# Shaping a minibinder against a Micromonospora anti-sigma factor antagonist

Target, an anti-sigma factor antagonist from Micromonospora: MSVDRSVPLAPVIRVVGDLAYTTAAPLRAEIDRTMGTDPTTLVLDFGGLQFIDSTGLSVIVHAWREAQQRSVRLRLRAVPRFLETILDMTGVTGLLSREPASTEPDGQTPVTA

Starting binder, a 63-residue design with three helices: PDLEELQEILQELFRQYRRLYRNGSSFEALRHISGKIRRAFRRYIRLEFDDNDDFDFFFDDAD

A model of the two together, with the target as the first chain:
Amino acid sequence: MSVDRSVPLAPVIRVVGDLAYTTAAPLRAEIDRTMGTDPTTLVLDFGGLQFIDSTGLSVIVHAWREAQQRSVRLRLRAVPRFLETILDMTGVTGLLSREPASTEPDGQTPVTA
Amino acid sequence: PDLEELQEILQELFRQYRRLYRNGSSFEALRHISGKIRRAFRRYIRLEFDDNDDFDFFFDDAD
Repeated sequence: MSVDRSVPLAPVIRVVGDLAYTTAAPLRAEIDRTMGTDPTTLVLDFGGLQFIDSTGLSVIVHAWREAQQRSVRLRLRAVPRFLETILDMTGVTGLLSREPASTEPDGQTPVTA
Repeated sequence: PDLEELQEILQELFRQYRRLYRNGSSFEALRHISGKIRRAFRRYIRLEFDDNDDFDFFFDDAD
């Protein structure tokens, strides 16, 4: 897991390897820390992800909840096919397609990769 | 079931899905197991996030 803050208002958290029971806590802590910097957008990059379980999925839902409460745009990037299937199967895709209704989007759909 | 029980149920359901998929099982078998996963995950999220109303729409079309 690494964090790219080269665009301070749109940090990127890159998840590599497994996102599961034993590895989910560092990601959750980093999401919380990064949300505390008041970004406009948070990007989760899954290009290096190899495995996810229910604990890992709950961290993605947690990120969505925090983004909603803080009016942060949550974006998923480089989502591998197996993760896309799991997100669809669990209904998380539908959750992520909802944006806060506070302001008009700038013509982009933020939940698509 | 409590949070730990649902976590175990979901782990087993994910394993079953992977086996069925790898074995070339029918779309009906995969759809059946996917329905179980969706329901179990809905319960898991409700317990994990403790009655958060933000998830009500998340579950409206699940069944």

The site on the target is largely helical. Leu57, Val61, Ile86, Met89 and Val92 supply nonpolar surface, beside the small polar residues Ser54, Thr55 and Ser58. Phe51 and Phe82 lie toward one end, and Trp64, Arg65, Leu95 and Arg98 toward the other.

All structures and binding effects here are model predictions, and experiments might show something different. Each mutant is built from, and compared with, the best design so far, called the incumbent.

## Q7E, N52D and F55I

With these substitutions, computed binding is about unchanged. Binder Glu7 keeps the hydrogen bond that glutamine makes to target Thr55, and loop residue Asp52 adds a salt bridge to target Arg65. In helix 3, Phe55 packs against the target's Val61, Trp64 and Leu95, whereas the smaller isoleucine retains only Trp64. The gain and loss may cancel. The starting design remains the incumbent.

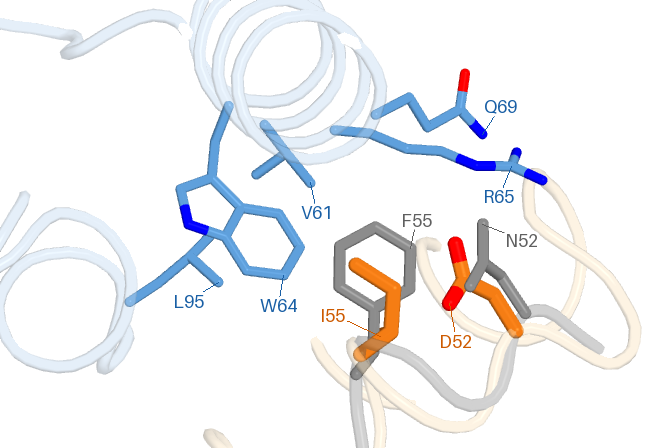
F55I and N52D near target Val61, Trp64, Arg65 and Leu95, with old side chains gray, new ones orange and target residues blue. In every panel, a dashed line is a polar contact in that particular model; the description keeps to bonds found in a majority of the models.

## F14L, I37Q and F49H

This mutant is expected to be a weaker binder and is discarded. In the incumbent, Phe14 rests on target Asp53, Ser54 and Leu57, Ile37 on target Met89, and Phe49 on target Val61, His62 and Arg65. Smaller or more polar side chains plausibly cover these surfaces less well, but the mutant cannot be placed reliably on the target, so its contacts are unknown.

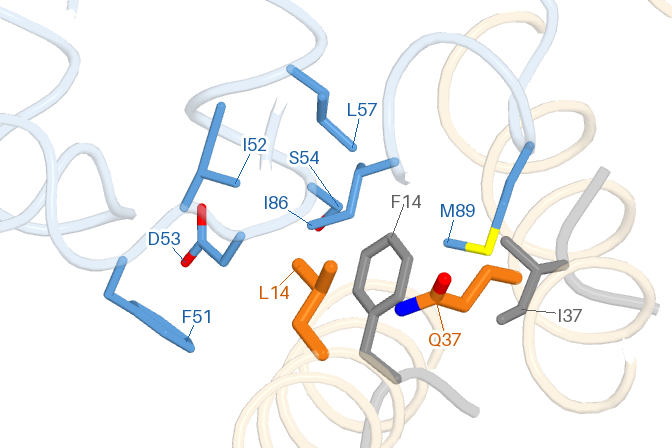
F14L and I37Q, with target Asp53, Ser54, Leu57 and Met89.

## Y17W and Y21V

Computed binding goes up with this pair in helix 1. Binder Tyr17 packs against target Met89, while tryptophan's larger ring system also covers Thr85 and Ile86. Binder Tyr21 only grazes target Arg81, and valine makes no lasting contact. The wider nonpolar coverage at position 17 is the likelier explanation, although neither substitution is tested alone. Both enter the incumbent.

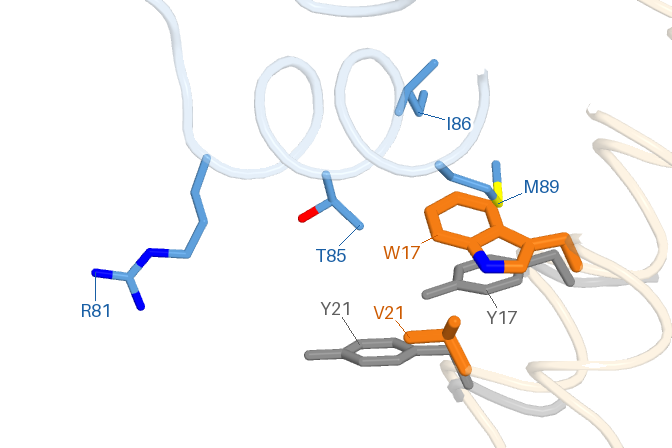
Y17W and Y21V beside target Arg81, Thr85, Ile86 and Met89.

## R18H, V21Y and D54E

The result is expected to be a stronger binder and becomes the incumbent. Binder Arg18 packs on target Phe51; histidine keeps that contact, adds Phe82 and hydrogen-bonds to the backbone of Ile52. The binder's restored Tyr21 and its Trp17 also meet target Phe82, forming an aromatic cluster.

In helix 3, Asp54 only brushes target Trp64, whereas the longer glutamate forms a salt bridge with target Arg65. Either region could account for the gain, which comes despite some lost packing on target Met89 and Arg65.

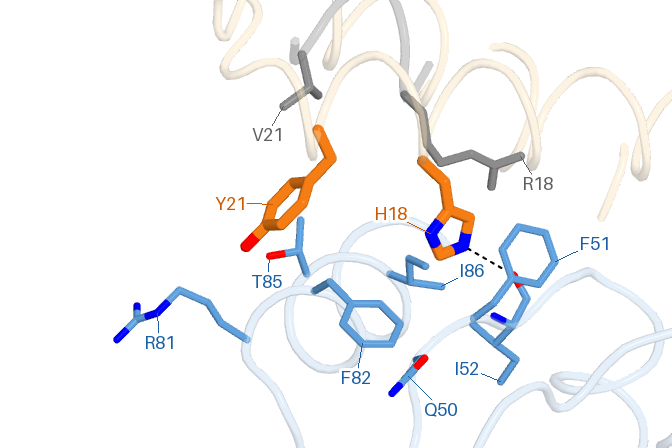
R18H and V21Y, with target Phe51, Ile52 and Phe82.

## Y44L

Predicted binding hardly moves. Tyr44 in helix 2 packs against target Ser54, while leucine only skims Ser54 and Ser58. Binder Glu48 picks up a hydrogen bond to target Ser58, perhaps compensating. The ring seems dispensable here, but replacing it brings no advantage, so tyrosine stays.

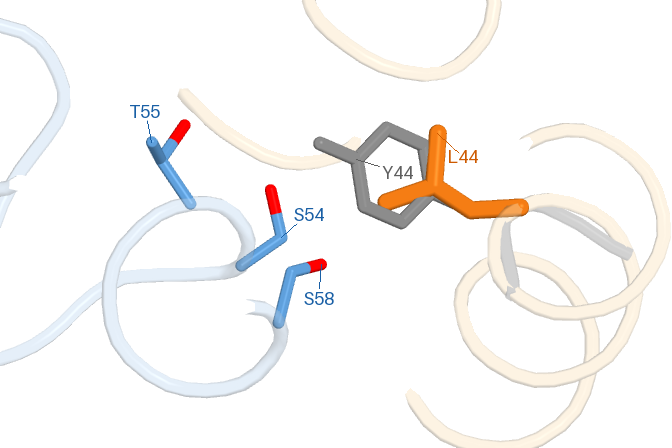
Y44L next to target Ser54, Thr55 and Ser58.

## I45A, F55H and F58I

Computed binding stays level. Binder Ile45 packs on target Ser58 and Val61, and Phe55 on target Val61, Trp64 and Leu95; neither replacement holds a steady contact. Binder Phe58 covers target Gly91, Val92 and Leu95, but isoleucine just grazes Leu95. Binder Glu54 loses its salt bridge, while binder Phe49 gains target Ser58. The contacts do not explain why so much loss is tolerated. The incumbent stands.

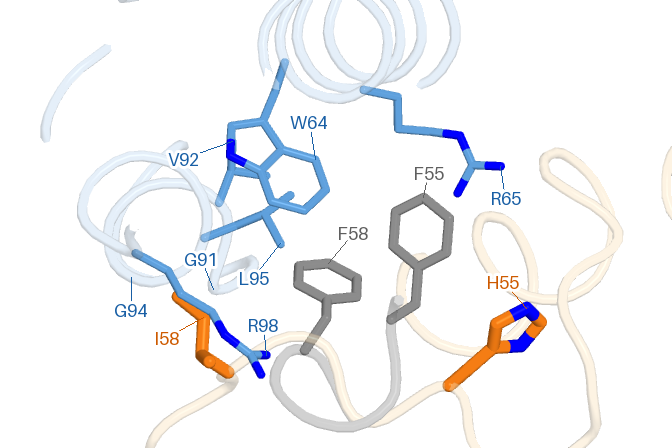
F58I and F55H among target Trp64, Gly91, Val92 and Leu95.

## I37K, F49Y and F57A

Computed binding goes down sharply, and the mutant is dropped. Lysine puts a charge where binder Ile37 meets nonpolar target Met89. Tyrosine adds a hydroxyl to the ring lying on target Val61, His62 and Arg65, and alanine removes binder Phe57's ring from target Arg98. No dependable bound arrangement emerges, so the cause is uncertain. Positions 37 and 49 also change in the earlier weakened mutant, suggesting that at least one is sensitive.

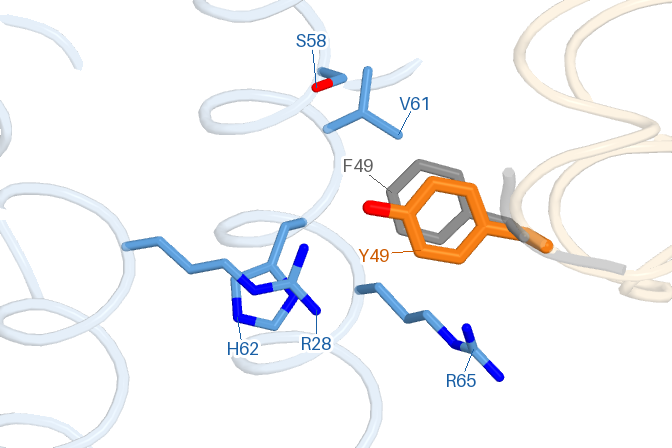
F49Y near target Val61, His62 and Arg65.

## F58Y

This substitution leaves predicted binding much as it is. Binder Phe58 lies against target Gly91, Val92 and Leu95, while tyrosine makes only glancing contact with Leu95. Binder Phe55 also loses target Val61. As with isoleucine, reduced packing at position 58 appears to cost little. The incumbent is kept.

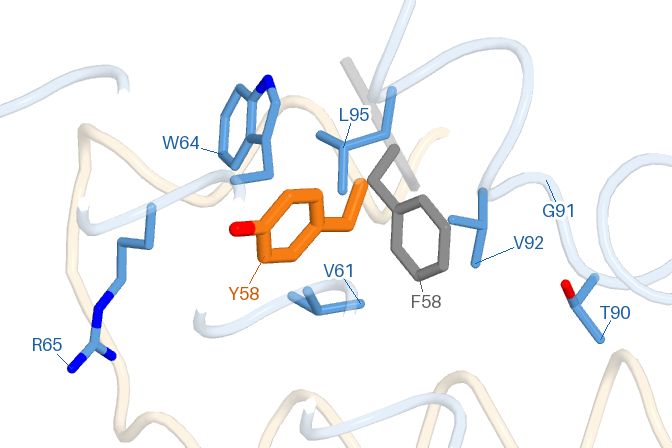
F58Y with target Gly91, Val92 and Leu95.

## Q11R, R22Q and F55L

The mutant is expected to bind about as well as the incumbent and is not adopted. Binder position 11 merely brushes target Tyr21 with either side chain, and arginine also grazes Asp53. Position 22 gives up a faint contact with target Gln50. Leu55 preserves the packing on target Val61, Trp64 and Leu95, so those contacts need no aromatic ring. Binder Glu54 loses its bridge to target Arg65 without evident penalty.

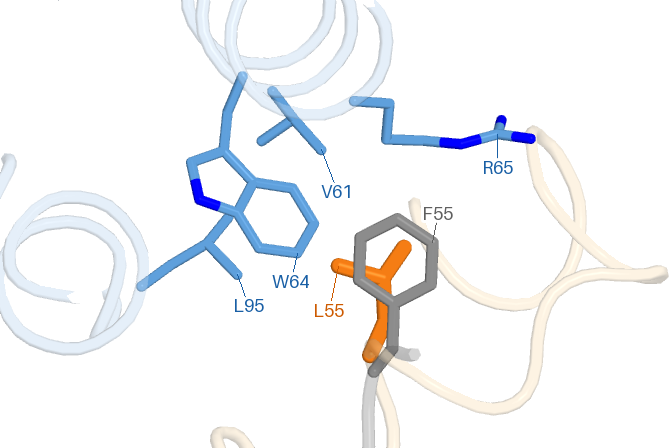
F55L against target Val61, Trp64 and Leu95.

## E48L, F55I and F58Y

Together these raise computed binding, and all are carried forward. At the end of helix 2, Glu48's slight contact with target Arg28 gives way to leucine's slight contact with target Ser58. Binder Ile55 again keeps only target Trp64. This time binder Tyr58 leaves target Gly91 and Val92 to pack on Trp64, Leu95 and Arg98, hydrogen-bonding to the arginine. Binder Phe59 takes up target Val92 and Leu95, although Glu54's bridge to target Arg65 disappears.

F58Y gives no gain alone, nor does F55I with its earlier partners. The smaller residue at 55 may let helix 3 settle differently, but E48L could contribute too.

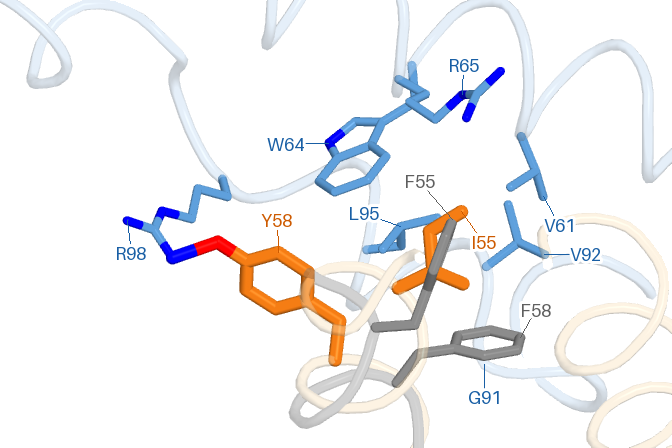
F58Y and F55I, with target Trp64, Val92, Leu95 and Arg98.

## L10E, F49P and N52Q

This mutant is expected to be a much weaker binder and is set aside. Binder Leu10 packs against target Ser54, which the charged glutamate scarcely reaches. Pro49 loses the phenylalanine's whole hold on target Val61, His62 and Arg65, and may also distort the loop. Binder Gln52 grazes target Arg65, where asparagine has no steady contact. New hydrogen bonds to target Asp53 and Thr55 apparently cannot make up for the lost packing.

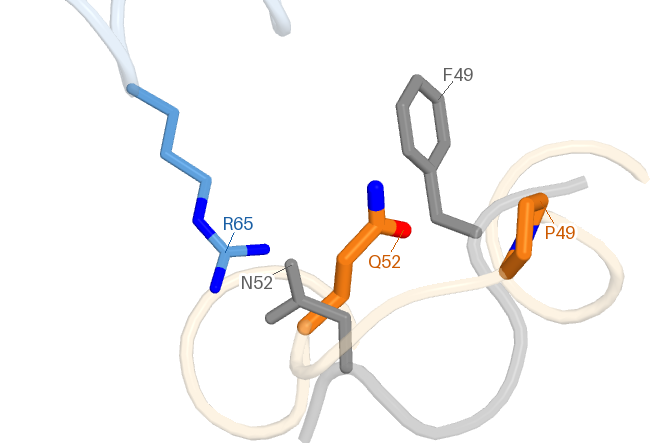
F49P and N52Q near target Arg65, with the old binder laid onto the new pose.

## Q7D, R38N and F41L

Predicted binding falls steeply, so the incumbent stays. Phe41, in helix 2, spans target Ser54, Leu57, Thr90 and Val92; leucine keeps only Ser54. Binder Asp7 gives up glutamine's packing on target Tyr21 and just brushes Ser54 and Thr55. Binder Asn38 trades arginine's faint contact with target Met89 for a hydrogen bond to the Thr90 backbone. The binder's Ile37 and Tyr58 also lose target Met89 and Arg98, respectively. Underfilling the central nonpolar patch is a plausible cause, though F41L is not isolated.

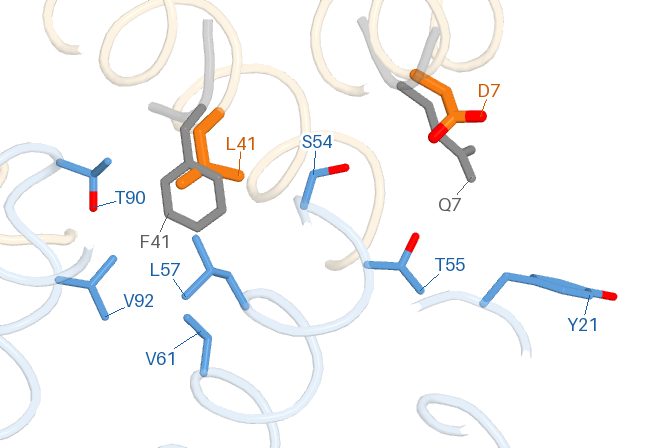
F41L and Q7D, with target Tyr21, Ser54, Leu57, Thr90 and Val92.

## I45M

This substitution gives what is expected to be a stronger binder, the new incumbent. Binder Ile45 now packs only on target Ser58, while the longer, flexible methionine also reaches Val61. Binder Asn52 regains target Arg65, and binder Glu54 packs on target Trp64 and forms a salt bridge with Arg98, although Phe59 loses target Val92. Since alanine was tolerated earlier, position 45 looks less like an essential anchor than a place where extra reach can help.

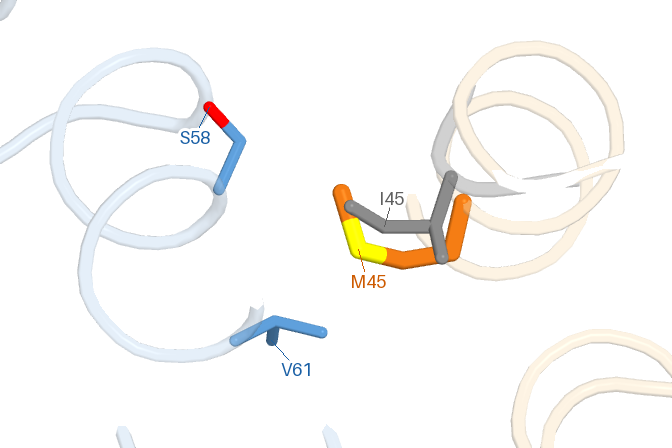
I45M beside target Ser58 and Val61.

## Q11R and H32R

Computed binding shows no real change. Binder Gln11 lightly touches target Tyr21 and Asp53, and arginine makes no persistent contact. Position 32, in helix 2, stays clear of the target with either residue. The added positive charges seem to find no partner, and neither is retained.

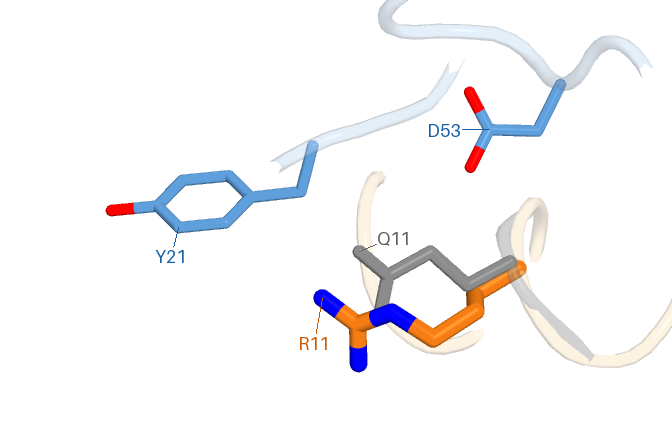
Q11R near target Tyr21 and Asp53.

## Q7E

Predicted binding holds steady. Gln7, early in helix 1, hydrogen-bonds to target Thr55, whereas glutamate here makes no lasting contact. Because this substitution comes alone, it suggests that the bond contributes little. Glutamine remains.

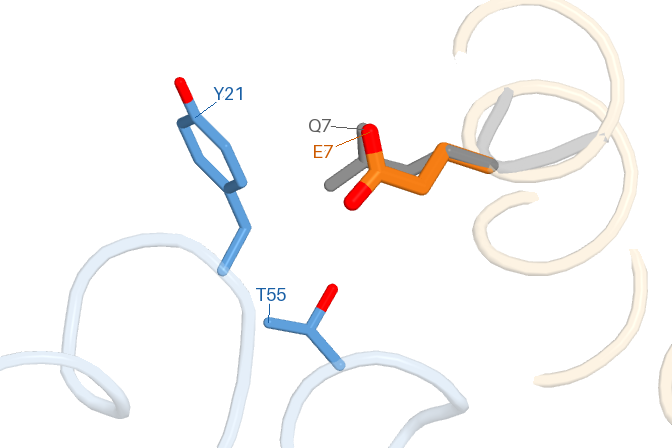
Q7E with target Tyr21 and Thr55.

## H18W, N52Q and F59N

Computed binding goes down a long way, and the incumbent is retained. Binder Trp18 keeps histidine's contacts with target Phe51, Phe82 and the Ile52 backbone. Binder Gln52 loses asparagine's packing on target Arg65, and Asn59 loses phenylalanine's light contact with target Thr90 and Leu95.

Centrally, binder Phe14 slips off target Leu57, and binder Phe41 and Tyr44 off target Ser54, while new packing appears on target Met89 and Val61. The bulkier tryptophan may shift the helices, but N52Q also occurs in another much weakened mutant, so the cause remains open.

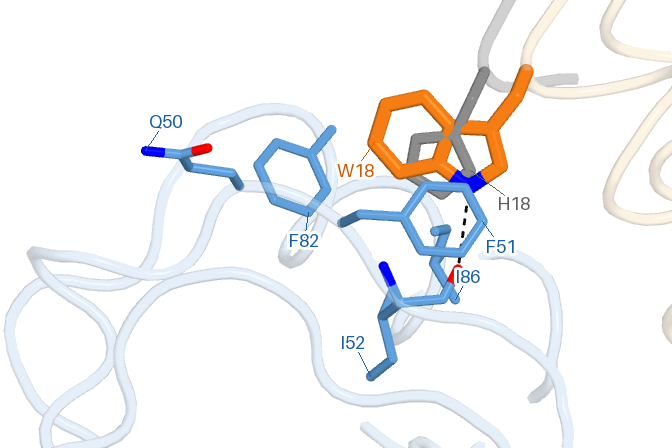
H18W among target Phe51, Ile52 and Phe82.

## What this target wants from a binder

The best design overall is the I45M mutant: PDLEELQEILQELFRQWHRLYRNGSSFEALRHISGKIRRAFRRYMRLLFDDNDEIDFYFDDAD

It differs from the start by Y17W, R18H, I45M, E48L, D54E, F55I and F58Y. It is expected to be a much stronger binder, and its interface is predicted with confidence.

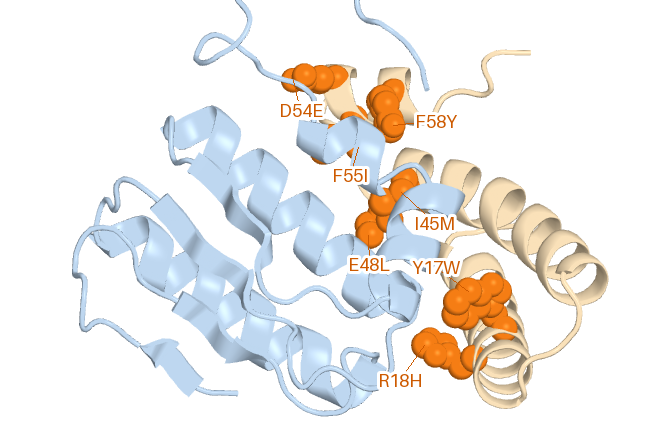
The whole final complex, with the target pale blue, the binder pale orange and side chains that differ from the start as orange spheres.

The predictions favor a nonpolar centre: binder Phe14 and Phe41 over target Leu57 and its neighbours, Leu10 against target Ser54, and Ile37 against target Met89. At one end, they favor binder Trp17, His18 and Tyr21 around target Phe82, with histidine also bonding to the Ile52 backbone.

Over target Val61, they favor a long nonpolar side chain such as methionine at binder position 45 and phenylalanine at 49. Helix 3 tolerates more variation. Its favored combination sets Ile55 on target Trp64, Glu54 against target Arg98, and Tyr58 within hydrogen-bonding reach of the target backbone at Gly91 and Leu95.

The changes to avoid, with the caution that all come from combined substitutions, are shrinking binder Phe14 or Phe41, making position 10 or 37 polar, replacing Phe49, and possibly enlarging His18 or Asn52. Adding charge at peripheral positions 7, 11 and 32 brings no predicted benefit.